The target is a DUF4365 domain-containing protein from Archaea.

Target sequence: MKLLDLIHVNANDVKDLNEYESARLLDKLFRYEFENNSLEVSCLTFSSDPKIKDQGIDAVITKALPTGLNILPAGISIFQFKASKQVFNVKKEFCKKSLANNEWYLKPLLKEFLEKGATYVLINTREVWNYAQKEDRKKKIKNELNKIDNELEFPIEIYTAEKFRRNILK

Starting binder: MSRELPSALQFLSSILFLLNARPDLDPSSFVSIIESINKDNNPDADLIIERIKKMKSSKEVKKYAVRLARKFINS

Predicted complex (target, then binder):
């Protein structure tokens, strides 16, 4: 993008970013964070492939980060992006329904990463939640998933729009 | 010392995500945020900041930020 293009952007007919566009913007932010910290970007995978996206994973960090960064936890992580204020449906996001026996089960790739100790990170760019609201949503996710797999244990982080504000980082 | 496109992208994403969550904020509420983000002295960020300072509403800022973000996404 050239500097002149930044100056001449016309604002009149702009619509809000959709969930795909928000994910693309997050991709560039994550890559910037990796480059700024001299991290190997090959560890970072964003899924634009519908087959991979169907697994409830919008991004994954496959090699453990030695320390947490602003929007990136320490260790390995899986990410899911939401750009809406709609109710988050835990079964739809984490699970598939078996055609053979009509039972819900965890999406296989998601389960594989969680069993490896990955942190599940939910990013909602349309919300601003306080600590109590985030903790309540973590509990809801764990409770719903424990109905399907009662031995499943994993760390959850929830980031909302304020997490990406530079002022918070000071 | 200044960062090029990546710093402008981080600045833009911060504004856009915050405006998506708080569409009620006006441009004057962003003055301290804008100046704080520009501590990196990025020339592209300076141009965006100067354009935003001339806007009269958060709706104008949001429309500008969204259109600019789409250019970054597609570049």

Every structure and binding outcome described here is computed, not measured.

The first mutant changes binder Leu16 to Tyr, Phe17 to Ile and Ala69 to Gln. Predicted affinity decreases. Neither design settles into a reliable position on the target, so contacts offer no explanation. The starting binder remains the incumbent, the best design so far.

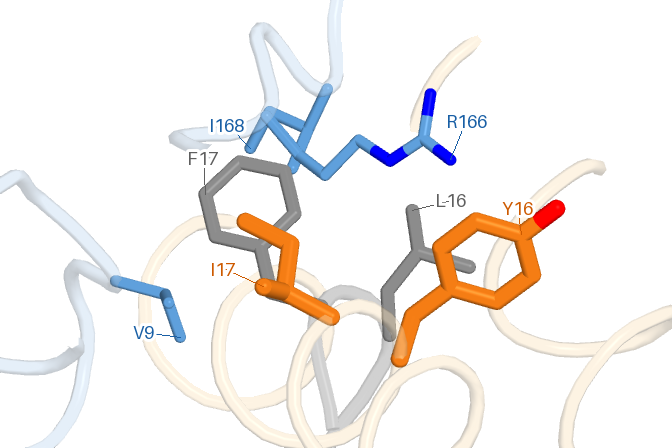
Phe17 to Ile and Leu16 to Tyr near target Val9, Arg166 and Ile168 (blue), with old side chains (gray) overlaid on the new (orange). Throughout, dashed lines are the polar contacts of just the one model drawn; the text counts only contacts that most of the models share.

Next, Pro6 goes to Val and Val66 to Thr. Computed binding goes up, and this mutant becomes the incumbent. A defined interface appears, with Val6 against target Tyr32 and Thr66 against target Val14, Asp16 and Leu17. Removing proline may steady the first helix, and threonine may suit a partly polar loop, but the two effects cannot be separated.

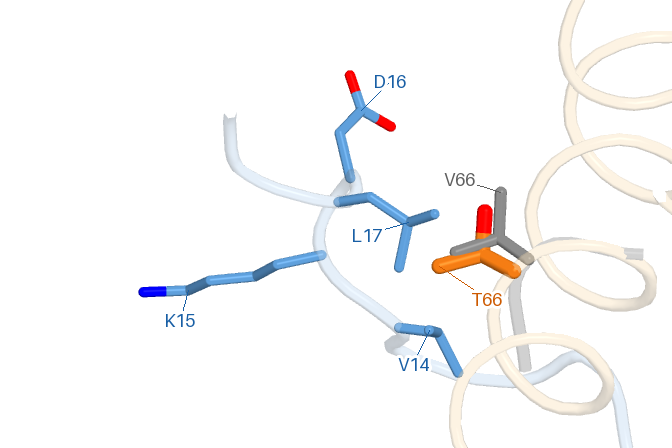
Val66 to Thr beside target Val14, Lys15, Asp16 and Leu17.

With Leu18 to Gly and Leu68 to Asp, predicted affinity decreases sharply. In the incumbent, Leu18 only grazes target Ala161, while Leu68 rests on target Leu6 and Val9. The mutant has no dependable placement, plausibly because aspartate brings charge to a hydrophobic patch and glycine loosens a helix.

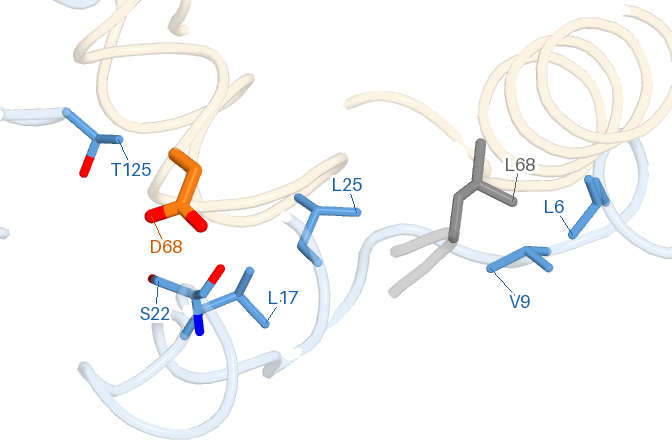
Leu68 to Asp, overlaid on the incumbent's pose near target Leu6 and Val9.

Leu9 to Met, Arg51 to Lys and Arg67 to Lys are together expected to help, and all are carried forward. Met9 brushes target Leu29 as well as Leu6. Lys51 keeps a hydrogen bond to the target backbone at Ile7 but not Val9, and Lys67 keeps target Val9 but loses Val14. Elsewhere, binder Met1 and Phe72 gain packing with target Tyr32, and the Phe72 backbone bonds to target Lys28. The benefit may therefore be indirect.

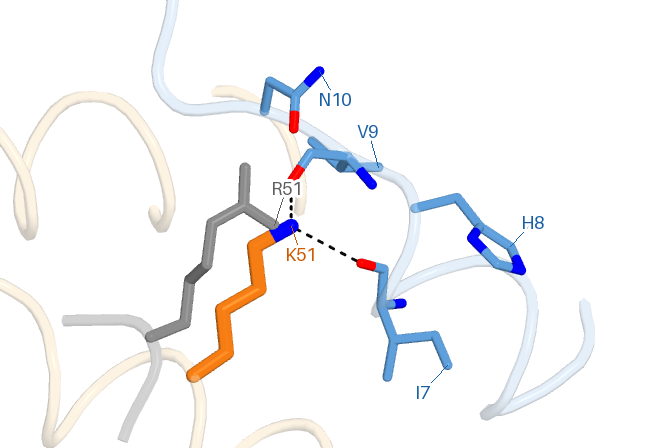
Arg51 to Lys beside target Ile7, His8, Val9 and Asn10.

Changing Leu18 to Ile, Ala21 to Arg and Asp44 to Ile sends computed binding down. Arg21 forms a salt bridge with target Glu127, and Ile44 reaches target Leu6 in addition to Leu3. Ile18 loses a faint touch on target Val128, and binder Leu5 leaves target Leu3. With such attractive gains, the contacts do not readily explain the decline.

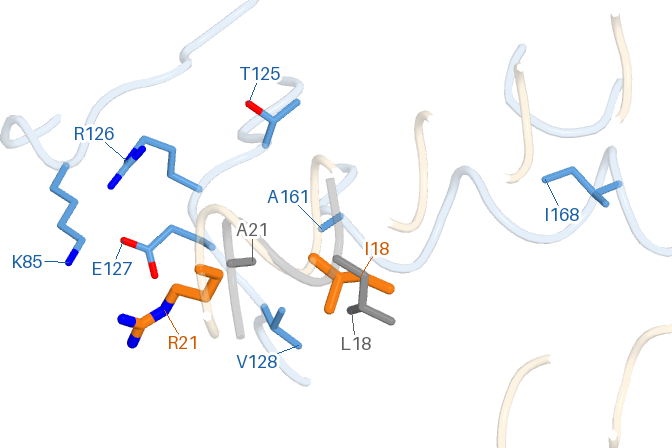
Ala21 to Arg and Leu18 to Ile near target Arg126, Glu127, Val128 and Ala161.

Leu16 to Ile with Phe72 to Glu is expected to hurt badly. The incumbent's Leu16 meets target Leu17, and its Phe72 lies among target Met1, Leu25, Lys28 and Tyr32. The mutant's position becomes uncertain. Glutamate probably substitutes poorly for a ring in this largely nonpolar site, though Ile16 may contribute.

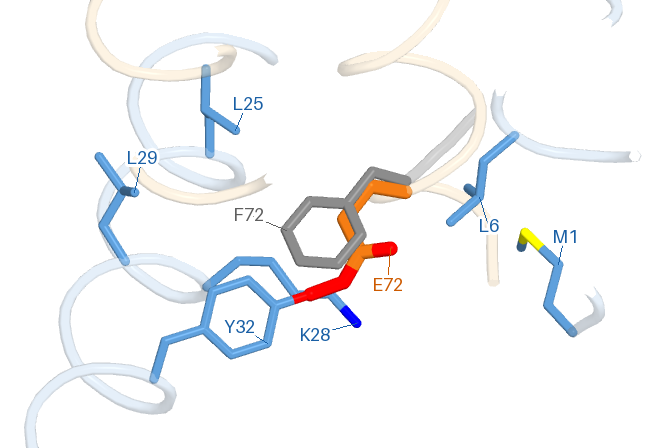
Phe72 to Glu among target Met1, Leu25, Lys28 and Tyr32.

For Asp44 to Phe and Thr66 to Gln, predicted affinity decreases. Phe44 adds contact with target Leu6. Gln66 hydrogen-bonds to the backbone of target Lys15 but gives up target Asp16 and Leu17, while binder Ser14 loses target Arg165. Compact threonine may fit the loop better.

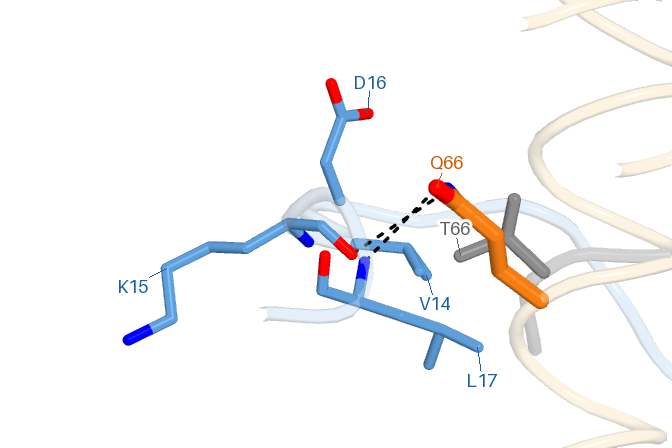
Thr66 to Gln beside target Val14, Lys15, Asp16 and Leu17.

Another mutant takes Ser13 to Leu and Arg22 to Lys. Computed binding goes down. Position 13 still meets target Leu25 and Leu29, and position 22 still skims target Val128. However, binder Leu5, Gln10 and Phe17 lose target Leu3, Leu29 and Leu25, respectively, suggesting that leucine's shape may nudge the first helix aside.

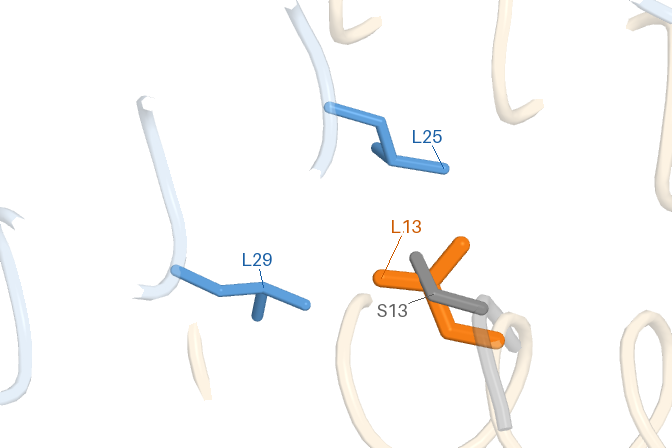
Ser13 to Leu beside target Leu25 and Leu29.

When Leu68 goes to Gly, Arg70 to His and Ile73 to Arg, computed binding goes down steeply. No clear docking remains. In the incumbent, Leu68 covers target Leu6 and Val9, and Ile73 lies against target Glu21, Arg24 and Leu25. Binder Arg70 makes a salt bridge with target Glu21 and bonds to the backbone of target Lys15 and Asp16. Glycine removes packing, histidine probably lacks the necessary reach and charge, and Arg73 may repel target Arg24.

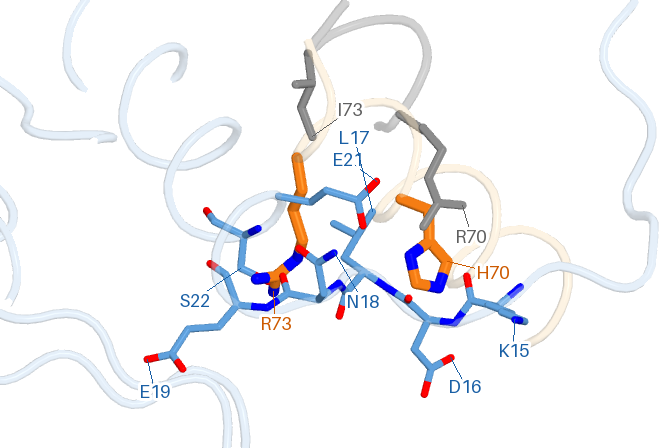
Ile73 to Arg and Arg70 to His, overlaid on the incumbent's pose near target Lys15, Asp16 and Glu21.

Ala21 to Leu and Lys51 to His greatly decrease predicted affinity. The incumbent's Ala21 sits against target Arg126 and Glu127, and its Lys51 bonds to the backbone of target Ile7. The mutant cannot be placed reliably. Leucine may crowd the loop, or histidine may be too short for that bond.

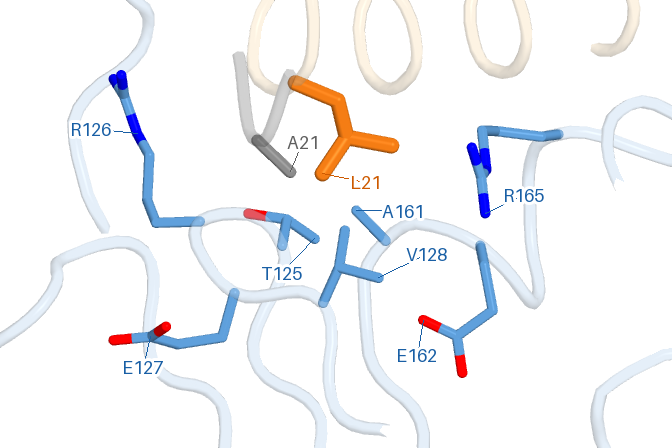
Ala21 to Leu near target Arg126, Glu127 and Val128.

The pair Phe17 to Tyr and Thr66 to Ser is expected to hurt severely. Binder Phe17 normally nestles among target Leu25, Leu26, Thr125, Ala161 and Phe164, but the mutant has no settled interface. Burying a hydroxyl in that mostly hydrophobic pocket could be costly, and Ser66 lacks a methyl group that may support packing near target Val14 and Leu17.

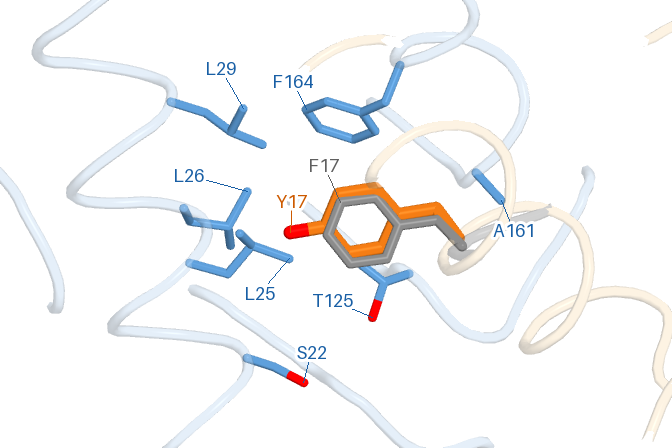
Phe17 to Tyr among target Leu25, Leu26, Ala161 and Phe164.

With Met1 to Gln, Leu5 to Trp and Ser75 to Leu, computed binding goes far down. The incumbent's Met1 touches target Tyr32, its Leu5 fits against target Met1, Lys2, Leu3 and Leu6, and its Ser75 hydrogen-bonds to target Lys28. The mutant's placement is unresolved. Tryptophan may be too bulky, and leucine cannot make serine's side-chain bond.

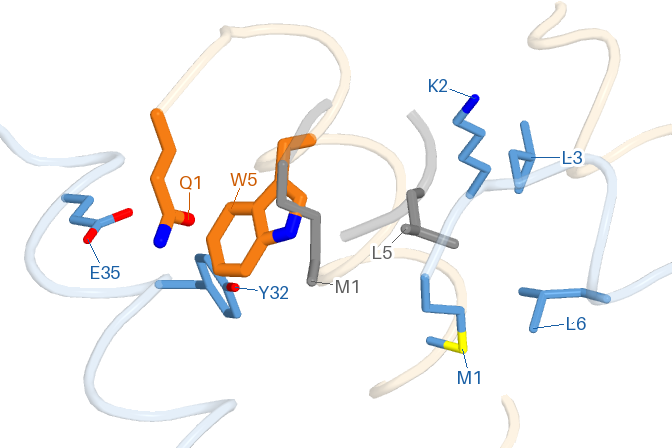
Leu5 to Trp and Met1 to Gln, overlaid on the incumbent's pose near target Leu3, Leu6 and Tyr32.

Leu47 to Arg and Phe72 to Tyr decrease predicted affinity. Arg47 keeps contact with target Ile7. Tyr72 holds target Leu25 and Lys28 but loses target Met1 and Tyr32. Binder Met1 also leaves that tyrosine, and binder Ser75 loses a hydrogen bond to target Lys28. The added hydroxyl may displace the ring.

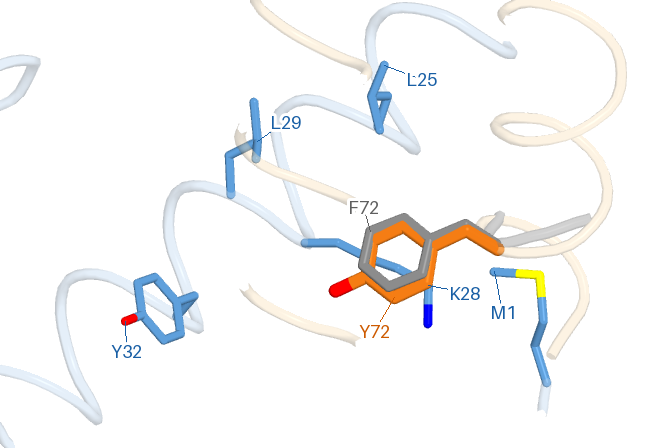
Phe72 to Tyr among target Met1, Leu25, Lys28 and Tyr32.

Ser14 to Leu, Leu68 to Val and Ile73 to Ala are jointly expected to hurt. Leu14 and Val68 keep their predecessors' partners, but Ala73 loses target Glu21. Binder Met9 settles onto target Leu6, while binder Leu5 and Gln10 lose target Leu3 and Leu29. Smaller side chains at 68 and 73 may fill the interface less well.

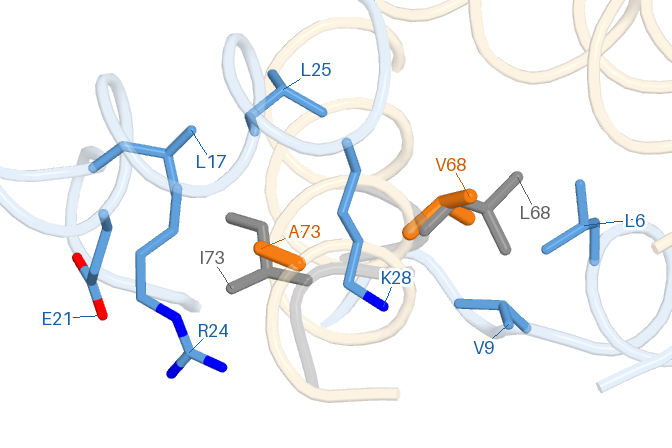
Ile73 to Ala and Leu68 to Val near target Leu6, Val9, Glu21, Arg24 and Leu25.

With Ser13 to Ile and Ile37 to Ser, predicted affinity increases greatly, making this mutant the incumbent. Ile13 offers target Leu25 and Leu29 a larger hydrophobic surface than serine does. Where Ile37 has no lasting contact, Ser37 lies against target Ile168 and forms a backbone-to-backbone hydrogen bond with it. Binder Leu47 and Lys71 gain target Leu6 and Asp5, although binder Met1, Leu16 and Ser75 lose contacts. Isoleucine may fit where the differently branched leucine does not, and serine may let the second helix approach, but neither mutation is tested alone.

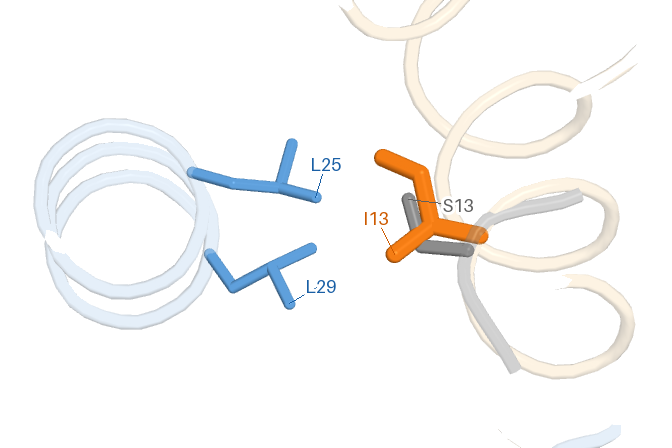
Ser13 to Ile beside target Leu25 and Leu29.

Arg3 to Lys and Pro27 to Leu bring computed binding down. Lys3 loses a glancing contact with target Asn36, and position 27 has no steady partner either way. Binder Met9, Asn20 and Lys51 gain packing while Gln10, Leu47 and Ile48 lose some, leaving no clear cause.

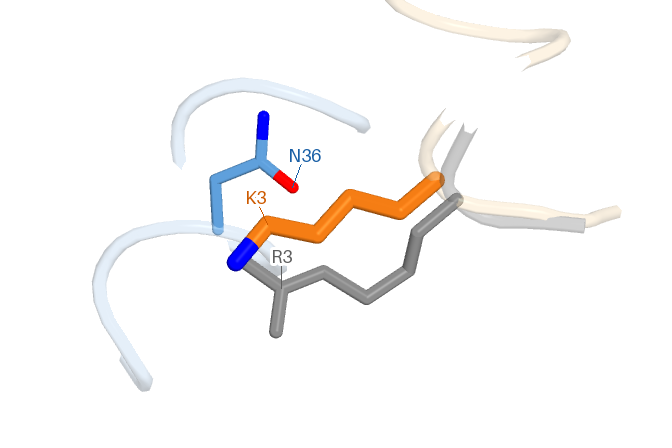
Arg3 to Lys near target Asn36.

Arg3 to Lys, now with Leu25 to Glu, is expected to hurt. Lys3 still grazes target Asn36, binder position 25 stays unengaged, and binder Leu18 gains target Glu162. These contacts do not account for the result.

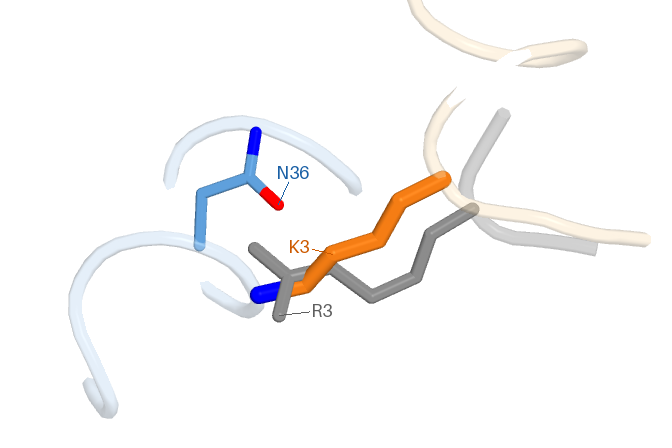
Arg3 to Lys, shown with target Asn36.

For Leu5 to Lys and Arg22 to Phe, predicted affinity decreases sharply. The incumbent's Leu5 rests on target Leu3 and Leu6, whereas its Arg22 hardly reaches target Val128. The mutant finds no convincing position, perhaps because charged lysine suits those leucines poorly.

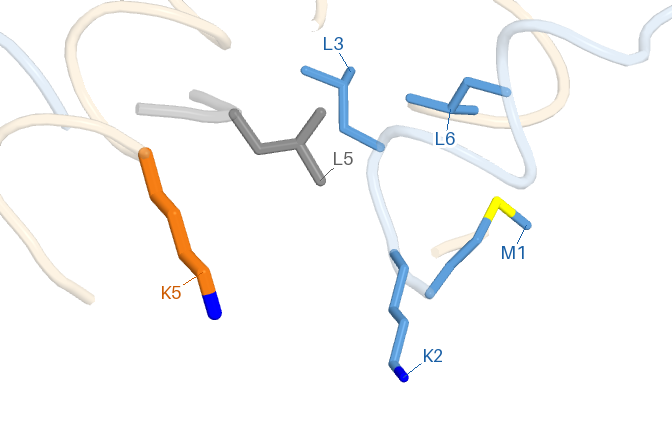
Leu5 to Lys near target Met1, Lys2, Leu3 and Leu6.

The best design overall carries Pro6 to Val, Leu9 to Met, Ser13 to Ile, Ile37 to Ser, Arg51 to Lys, Val66 to Thr and Arg67 to Lys. Its predicted affinity is far above the starting binder's, and its interface is modelled with confidence.

Final binder: MSRELVSAMQFLISILFLLNARPDLDPSSFVSIIESSNKDNNPDADLIIEKIKKMKSSKEVKKYATKLARKFINS

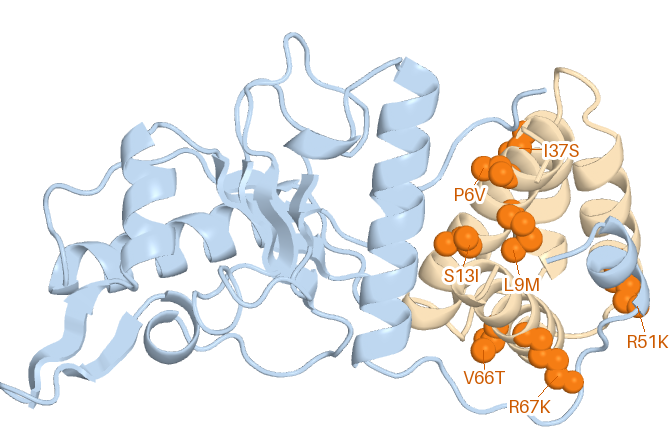
The final complex, with the target pale blue, the binder pale orange and side chains that differ from the start as orange spheres.

The predictions favor a hydrophobic core supplied by the binder's first and fourth helices. Ile13, Phe17, Phe72 and Ile73 gather around target Leu25, with Phe17 reaching target Phe164, while Val6 and Phe72 meet target Tyr32. Leucines at binder positions 5, 47 and 68 cover the patch around target Leu6.

Around this core, they favor side chains that suit the target's loops and charges. Long, basic Lys51, Lys67 and Arg70 reach the target backbone, and binder Lys62, Arg70 and Lys71 pair with target Asp16, Glu21 and Asp5, respectively. Compact Thr66 fits beside target Val14 and Leu17, and small Ser37 beside target Ile168.

The predictions disfavor mutants with charge at binder positions 5, 68, 72 or 73, tyrosine at 17 or 72, extra bulk at 5 or 21, leucine at 13, or smaller side chains at 68 and 73. Because every mutant combines mutations, each of these preferences remains an inference.